The target was a DUF3572 domain-containing protein from an unclassified Hyphomicrobium, possibly a single domain of it.

Target sequence: MQSDRAESIGVSALLFLAGETDRLVRFLTLTGLGPAELRAESRSPRILAAVLEHLLQDESLLLVFCASDSVPPEDIAPARRLLAEIAGEIDDPEFSA

Starting antibody Fv, with heavy (HC) and light (LC) chains each numbered sequentially: VH: QVQLQESGAEVMKPGASVKISCKATGYTFTDYKMEWVKQRPGHGLEWIGEIDPDDGKTYYNEKFKGKATFTADTSSNTAYMQLSSLTSEDSAVYYCARANGPFAYWGQGTTLTVSS VL: DIELTQSPATLSVTPGDSVSLSCRASQSDVIFIHWYQQKSHESPRLLIKYDDILESGIPSRFSGSGSGTDFTLSINSVETEDFGMYFCQQTSSYPHTFGGGTKLEIK

In silico complex, binder last:
Amino acid sequence: MQSDRAESIGVSALLFLAGETDRLVRFLTLTGLGPAELRAESRSPRILAAVLEHLLQDESLLLVFCASDSVPPEDIAPARRLLAEIAGEIDDPEFSA
Amino acid sequence: QVQLQESGAEVMKPGASVKISCKATGYTFTDYKMEWVKQRPGHGLEWIGEIDPDDGKTYYNEKFKGKATFTADTSSNTAYMQLSSLTSEDSAVYYCARANGPFAYWGQGTTLTVSS
Amino acid sequence: DIELTQSPATLSVTPGDSVSLSCRASQSDVIFIHWYQQKSHESPRLLIKYDDILESGIPSRFSGSGSGTDFTLSINSVETEDFGMYFCQQTSSYPHTFGGGTKLEIK
């Protein structure tokens, strides 16, 4: 998967959460992210990876996102891994080699 | 084509109640929350609250609790706002709007005049 | 509640000028700002969503940006049809709130 696609999926997922205030508030509560932190880094790979991880832990919400934004569900985990690697949060031998 | 059609202008006496309707067409009514907004000259835009037509769940701005009551009729794709115990401070234009984050679609506005 | 302060209250310009309208959040807890135009006797019209995304059908002379608690709507080369009221909004937390507005008027 290319980084541009992973970033596009991440941004789409963030805006999907922001589309309903209760979804956005729940995301902040469960991740411990403050609103100011999300504001400062809203497009960063670290934040976008956190968004995708949140969806991966809630299958029903994940499927709603994927249907609404025409994203194959099988693309979410690879997108999260690539964004986390770009952020320096994981060392994926396939990505690093 | 998404459209929100509000009921017509109302002239009411203090102490009365009024029910404003917002008929939705061009989309699946239960897929989006309906928002209500008040506008008076000199007070800008005030968010009154919202209803989820899918389950009837409501959120009210604290300022309007006890003043406004939202309902939705999924058989007619129509949202309603009732304003009770009207005073002259309730004279305003009232909008319904469909939200998905921002409010991209608005009704034409319902002018309410409360006079003795 | 999150307060959104718009400035200036009134901005008088000549068609062809480029302008910037300010919206400042009371706290850093605002994540995204949306911008609306309202002409006399009309409903608000969405221009910009999520700080900087142009709504479909809106001319490209409109743009948005934000940094910290300060958000900006820019109009490059104002046209006569652009005069009216402009409002910012946040929907990141309850209650949803609007700024007090900026009136853009002909000089």

All structures and changes in binding described here were predicted, not measured.

## Design 1

LC His96Leu, in CDR-L3, was predicted to be helpful. The histidine had hydrogen-bonded to target Thr21, whereas leucine rested against it, and LC Tyr94 gained a hydrogen bond to the backbone of target Asp22. Threonine offers a methyl group as well as a hydroxyl, which may explain why a nonpolar neighbor suited it. This became the best design so far.

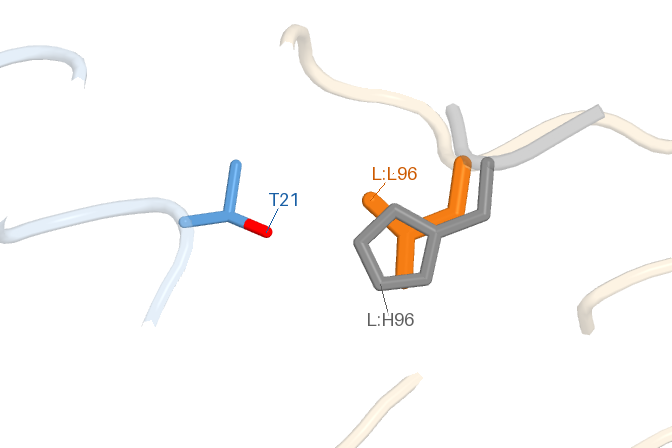
LC His96Leu beside target Thr21, with the old side chain gray, the new one orange and the target blue. These views use one predicted model apiece and draw its polar contacts as dashes; a bond that most other predictions lack is treated as absent in the text.

## Design 2

HC Gly101Thr/LC Ser93Leu ranked worse than the best design so far. In CDR-H3, the backbone hydrogen bond from Gly101 to target Gly19 gave way to a faint contact, while LC position 93 remained marginal to target Thr21. LC Tyr50 gained bonds to the target backbone at Leu15 and Gly19, but LC Gly68 lost its bond to target Arg39. Neither larger side chain found a substantial contact.

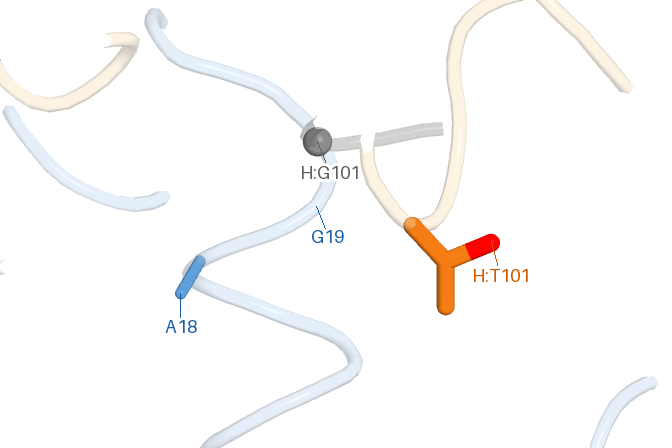
HC Gly101Thr with target Ala18 and Gly19.

## Design 3

LC Tyr50Glu, in CDR-L2, was predicted to be severely damaging. Tyrosine had lain against Leu15 and Ala18 on a target helix; glutamate only grazed Leu15, and the bond from LC Gly68 to target Arg39 disappeared. A flexible, charged side chain was probably a poor substitute for a ring on this nonpolar patch.

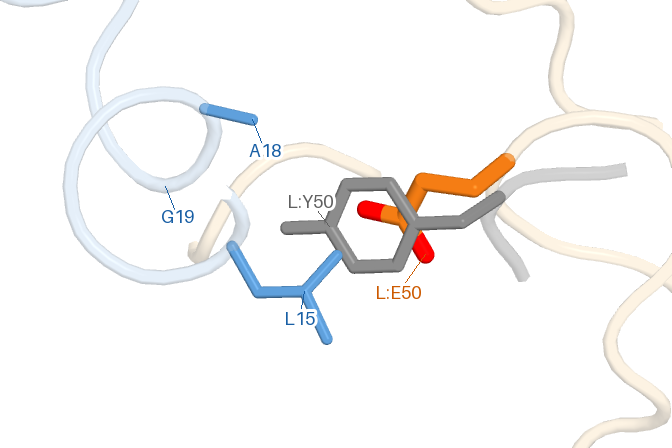
LC Tyr50Glu with target Leu15, Ala18 and Gly19.

## Design 4

HC Lys33Arg/LC Ser92Thr was predicted to be harmful. In CDR-H1, arginine kept the lysine's salt bridge to target Asp22 and added one to Glu20, while HC Lys57 also paired with Asp22. LC position 92 stayed in weak contact with target Thr21, Leu24 and Val25. These contacts did not explain the decline, although exposed salt bridges often yield little because charges must shed water to pair.

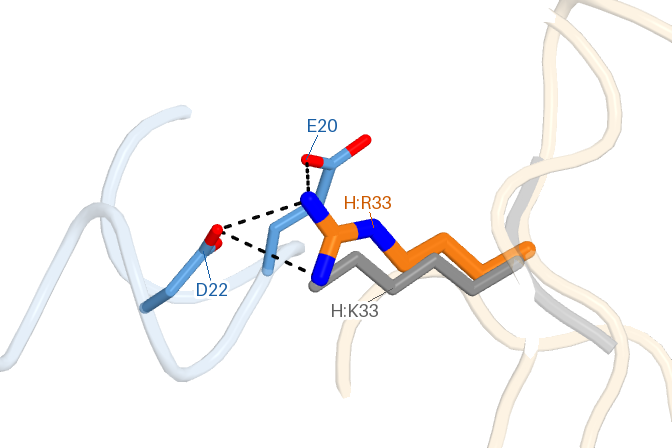
HC Lys33Arg with target Glu20 and Asp22.

## Design 5

LC Val30Gln/Ser92Asn ranked worse. Position 30, in CDR-L1, brushed target Arg39 both before and after. The antibody adopted a different pose, however, moving position 92 from the fringe of target Thr21, Leu24 and Val25 to that of Pro35, Ala36 and Arg39. Neither new amide found a firm partner.

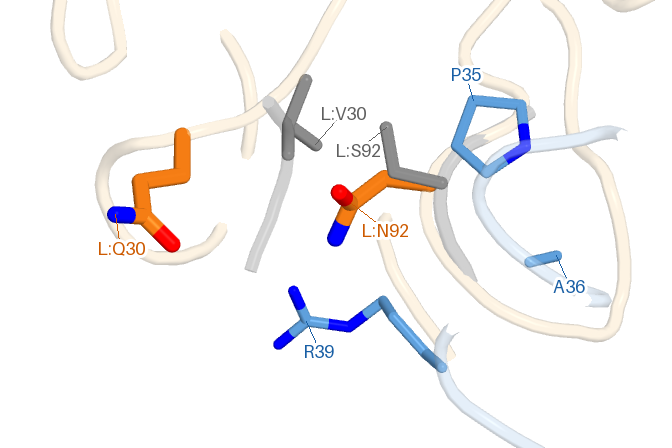
LC Val30Gln/Ser92Asn with target Pro35, Ala36 and Arg39, the old binder superimposed on the new pose.

## Design 6

The CDR-L2 replacement LC Ile53Phe was predicted to be damaging. Phenylalanine made fuller contact with target Leu15 than isoleucine had, but LC Tyr94 lost its bond to the backbone of target Asp22. The extra bulk may have improved one edge of the interface at another's expense.

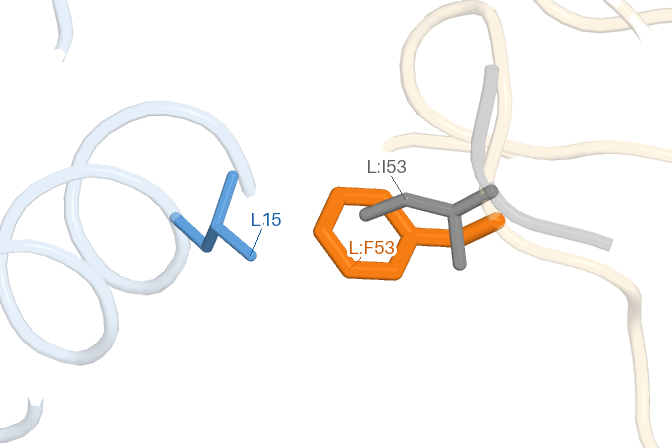
LC Ile53Phe with target Leu15.

## Design 7

HC Asn100Leu, in CDR-H3, ranked far worse. Leucine pressed against target Gly19, which asparagine had only skimmed. LC Phe32 gained contact with target Leu14, while LC Ile31 lost contact with Arg39. Glycine leaves the target backbone exposed, and covering it with a side chain unable to form hydrogen bonds may have been costly.

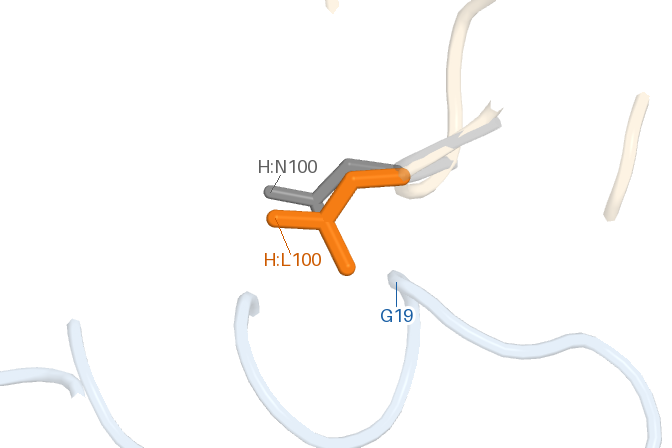
HC Asn100Leu with target Gly19.

## Design 8

Shrinking a CDR-L1 side chain with LC Phe32Val was predicted to be harmful. Phenylalanine had covered target Ala18, which valine scarcely reached, and the pose shifted. HC Asp31 gained contact with target Val64, but HC Gly101 lost its bond to Gly19, and LC Asp29 and Ile31 lost contact with Pro35 and Leu38, respectively. HC Glu35 and Glu50 also approached the like-charged target Glu20 and Asp22. The ring apparently helped seat the whole antibody.

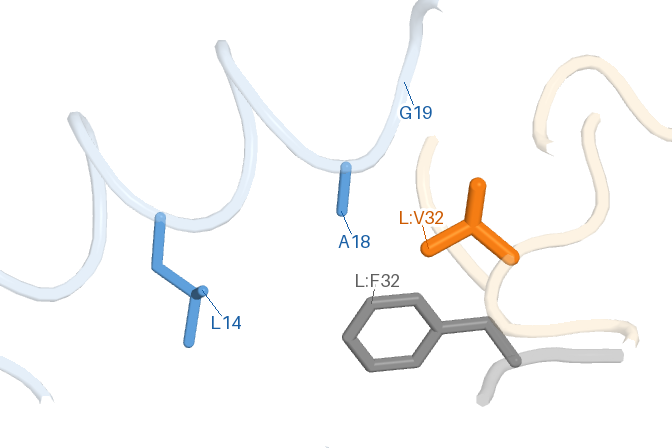
LC Phe32Val with target Leu14, Ala18 and Gly19.

## Design 9

LC Asp29Arg/Tyr50Phe ranked worse. Both positions kept their target partners, Pro35 for the first and Leu15 and Ala18 for the second. LC Phe32 gained target Leu14, but LC Ile31 and Gly68 lost their hold on Arg39, and LC Tyr94 its bond to Asp22. A positive charge near target Arg39 or the missing hydroxyl could have been responsible.

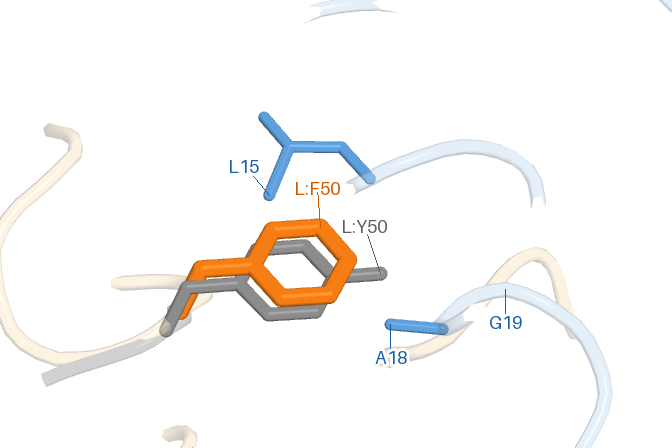
LC Tyr50Phe with target Leu15, Ala18 and Gly19.

## Design 10

LC Thr91Leu/Ser92Asn, in CDR-L3, was predicted to be very damaging. Position 91 retained its backbone bond to target Thr21, and Asn92 made firmer contact with Leu24 than serine had. Yet the pose shifted, separating LC Tyr94 from target Asp22 and breaking the bond between LC Gly68 and Arg39. Together, the larger side chains may have crowded the loop.

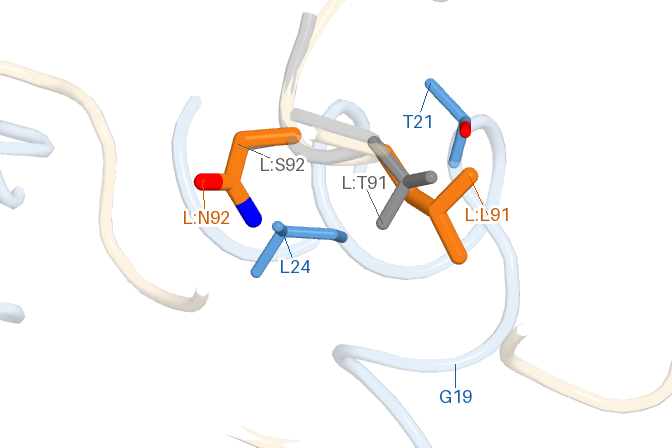
LC Thr91Leu/Ser92Asn with target Gly19, Thr21 and Leu24.

## Design 11

HC Lys33Phe/Gly101Gln was predicted to be advantageous. Position 33 gave up its salt bridge to target Asp22, instead laying a ring against Glu20 and Asp22 and bonding to Glu20 through its backbone. Gln101 lost the glycine's bond to target Gly19, but the backbone of HC Asn100 bonded there. HC Lys57 paired with target Asp22, and HC Asp31 gained a backbone bond to Arg23 and contact with Val64.

Acidic side chains have nonpolar stems that a ring can cover while a neighbor satisfies the charge. That may have happened here, although neither replacement was tested alone. Both were carried forward in the new best design so far.

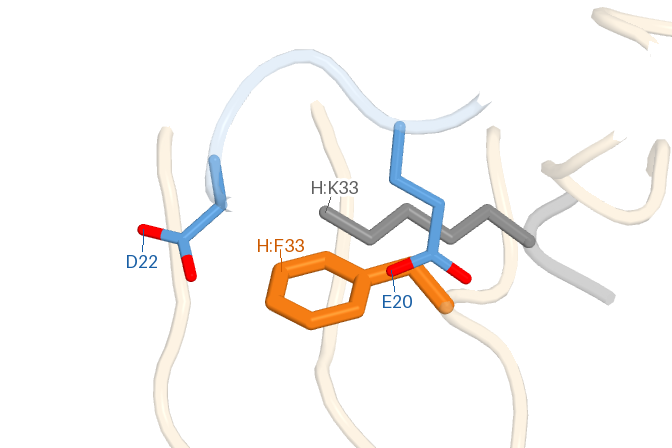
HC Lys33Phe with target Glu20 and Asp22.

## Design 12

HC Asn100Ser/LC Tyr94Asn ranked far worse, and the antibody could not be placed reliably on the target. Previously, Asn100 had made the backbone bond to target Gly19, while Tyr94 had covered Thr21 and Asp22 and bonded to the latter's backbone. Shortening both side chains may have removed too much support, but their separate effects were unknown.

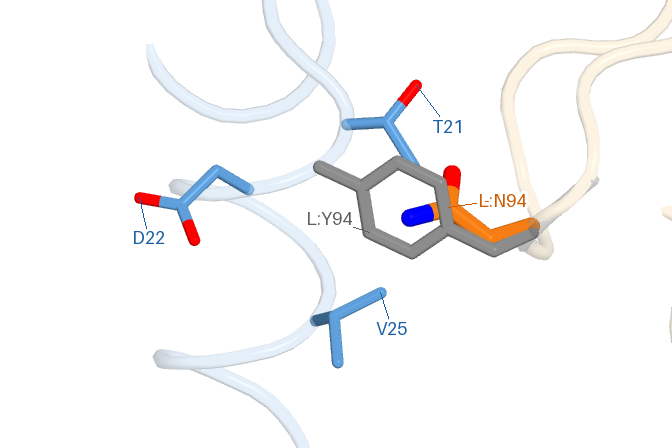
LC Tyr94Asn with target Thr21, Asp22 and Val25, the variant superimposed on the earlier design's pose.

## Design 13

LC Ile31Val, in CDR-L1, was predicted to be tolerated, ranking about level with the best design so far. Valine preserved the contacts with target Pro35 and Arg39, including the backbone bond to Arg39, and exchanged Leu24 for Leu38. Both residues are nonpolar and branch next to the backbone, which probably let them fit similarly. Isoleucine was retained.

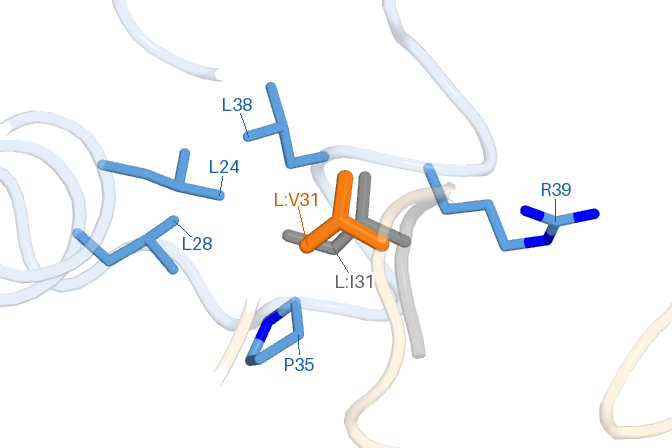
LC Ile31Val with target Leu24, Leu28, Pro35, Leu38 and Arg39.

## Design 14

LC Asp29Glu/Tyr94Trp was predicted to be harmful. Glutamate stayed against target Pro35. Tryptophan kept the contacts with target Thr21 and Asp22 and reached Val25, but lacked the tyrosine's bond to the Asp22 backbone. That bond may have been worth more than the added surface, though the longer acid could also have contributed.

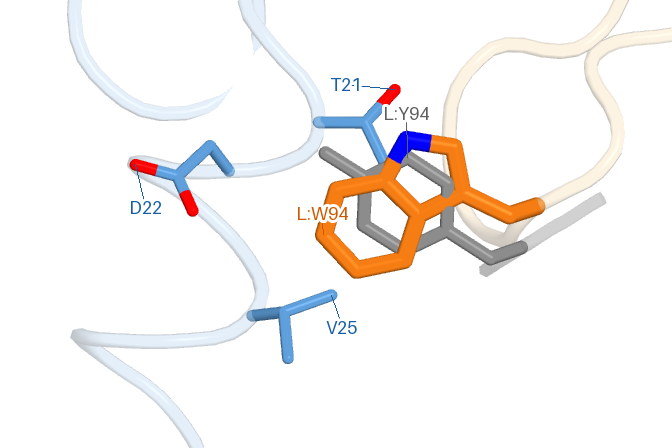
LC Tyr94Trp with target Thr21, Asp22 and Val25.

## Design 15

HC Asn100Pro/LC Ile31Leu ranked much worse. Proline, which has no backbone NH, touched target Gly19 without bonding to it, and HC Gln101 took over that bond. HC Asp31 lost target Arg23 and Val64, and HC Phe33 lost its bond to Glu20. LC Leu31 kept target Leu24 and Arg39 but traded Pro35 for Leu38. The heavy-chain losses suggested that proline had distorted CDR-H3, without clearing the leucine of blame.

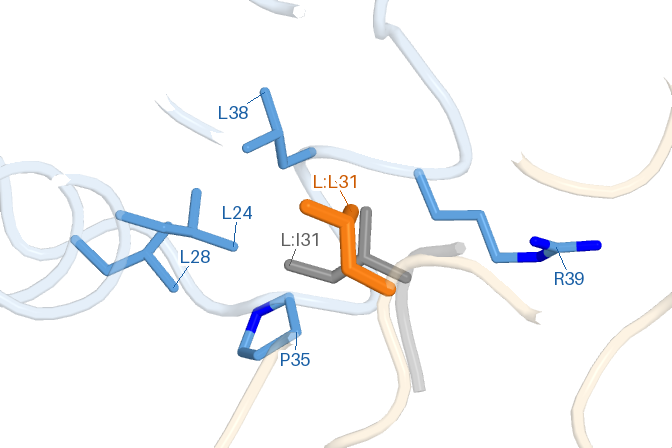
LC Ile31Leu with target Leu24, Leu28, Pro35, Leu38 and Arg39.

## Design 16

HC Asp52Tyr/LC Thr91Asn was predicted to be helpful. In CDR-H2, the aspartate had made no steady target contact, and tyrosine only brushed Arg23. LC Asn91 kept the backbone bond to target Thr21 and added a hydrogen bond to the backbone of Ala18. An amide suits the exposed carbonyls at a helix end, although removing an acid from the chain facing target Glu20 and Asp22 may also have helped. Both replacements entered the best design so far.

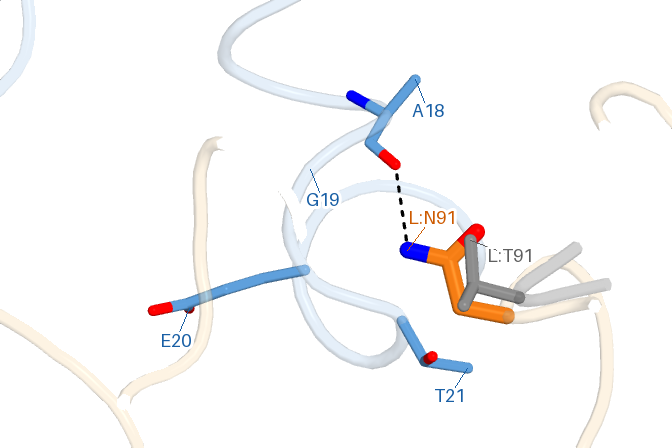
LC Thr91Asn with target Ala18, Gly19, Glu20 and Thr21.

## Design 17

LC Ile31Leu/Leu96Phe was predicted to be highly damaging, and no dependable pose emerged. Ile31 had nestled among target Leu24, Pro35 and Arg39, and Leu96 against Thr21. Altered branching at the first site or a bulky ring at the second may have spoiled the fit.

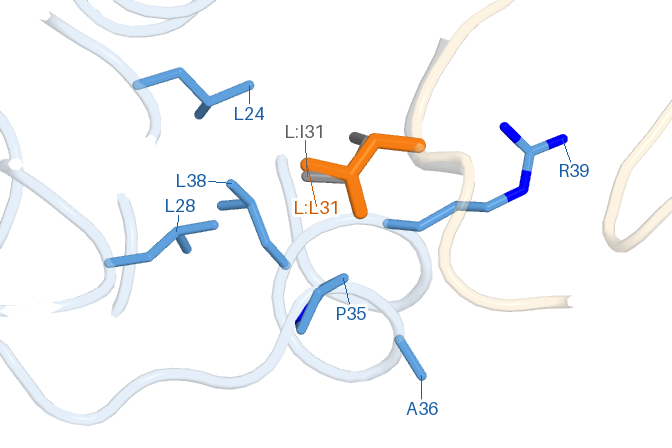
LC Ile31Leu with target Leu24, Leu28, Pro35, Ala36, Leu38 and Arg39, the variant superimposed on the earlier design's pose.

## Design 18

HC Tyr59Trp, in CDR-H2, ranked far worse and left the binding pose uncertain. Tyrosine had both touched and hydrogen-bonded to target Asp22. Tryptophan is wider and places its donor differently, so it probably could not reproduce that arrangement.

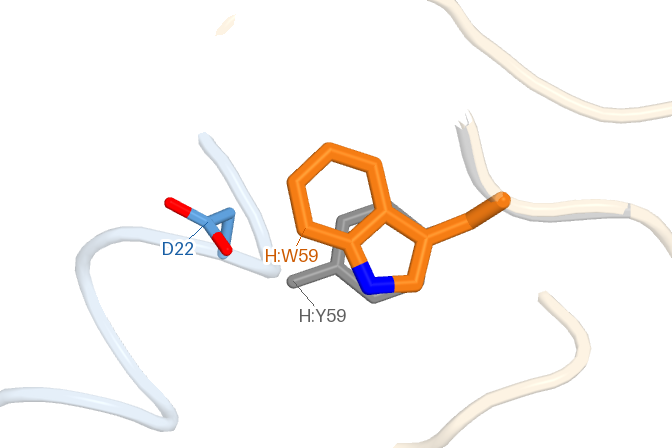
HC Tyr59Trp with target Asp22, the variant superimposed on the earlier design's pose.

## What the predictions favored

Design 16 was the best overall, combining HC Lys33Phe/Asp52Tyr/Gly101Gln with LC Thr91Asn/His96Leu. It ranked far better than the starting antibody, and its interface was predicted with confidence.

Final sequence: VH: QVQLQESGAEVMKPGASVKISCKATGYTFTDYFMEWVKQRPGHGLEWIGEIYPDDGKTYYNEKFKGKATFTADTSSNTAYMQLSSLTSEDSAVYYCARANQPFAYWGQGTTLTVSS VL: DIELTQSPATLSVTPGDSVSLSCRASQSDVIFIHWYQQKSHESPRLLIKYDDILESGIPSRFSGSGSGTDFTLSINSVETEDFGMYFCQQNSSYPLTFGGGTKLEIK

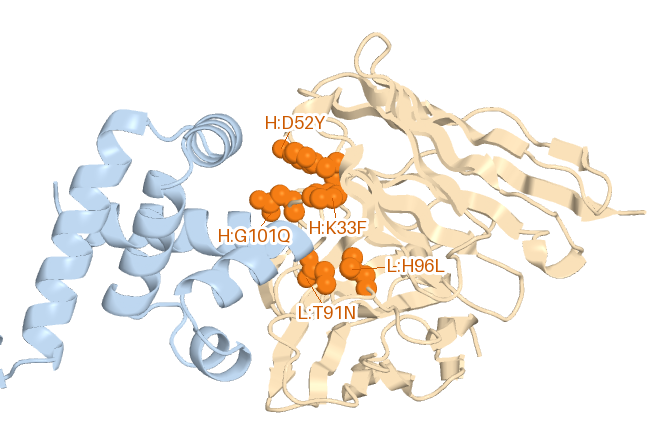
The final complex, with the target pale blue, the binder pale orange and side chains differing from the start as orange spheres.

On the target helix bearing Leu15 and Ala18, the predictions favored aromatic rings at LC positions 32 and 50. Near that helix's end, they favored asparagines at HC 100 and LC 91, which bonded to the target backbone at Phe16 and Ala18, respectively.

Around target Glu20, Thr21 and Asp22, the preferred arrangement mixed nonpolar cover from HC Phe33 and LC Leu96 with hydrogen bonds from HC Tyr59 and LC Tyr94 and a salt bridge from HC Lys57. Near target Pro35 and Arg39, isoleucine or valine suited LC 31, while LC Asp51 paired with the arginine and framework LC Phe71 lay against it.

The predictions argued against charge at LC 50, a small side chain at LC 32, leucine at HC 100 and tryptophan at HC 59. Less certainly, since they came only in pairs, leucine at LC 31 or 91 and replacements of LC Tyr94 were disfavored. Added bulk or salt bridges offered no assurance of better predicted binding, especially when hydrogen bonds elsewhere were lost.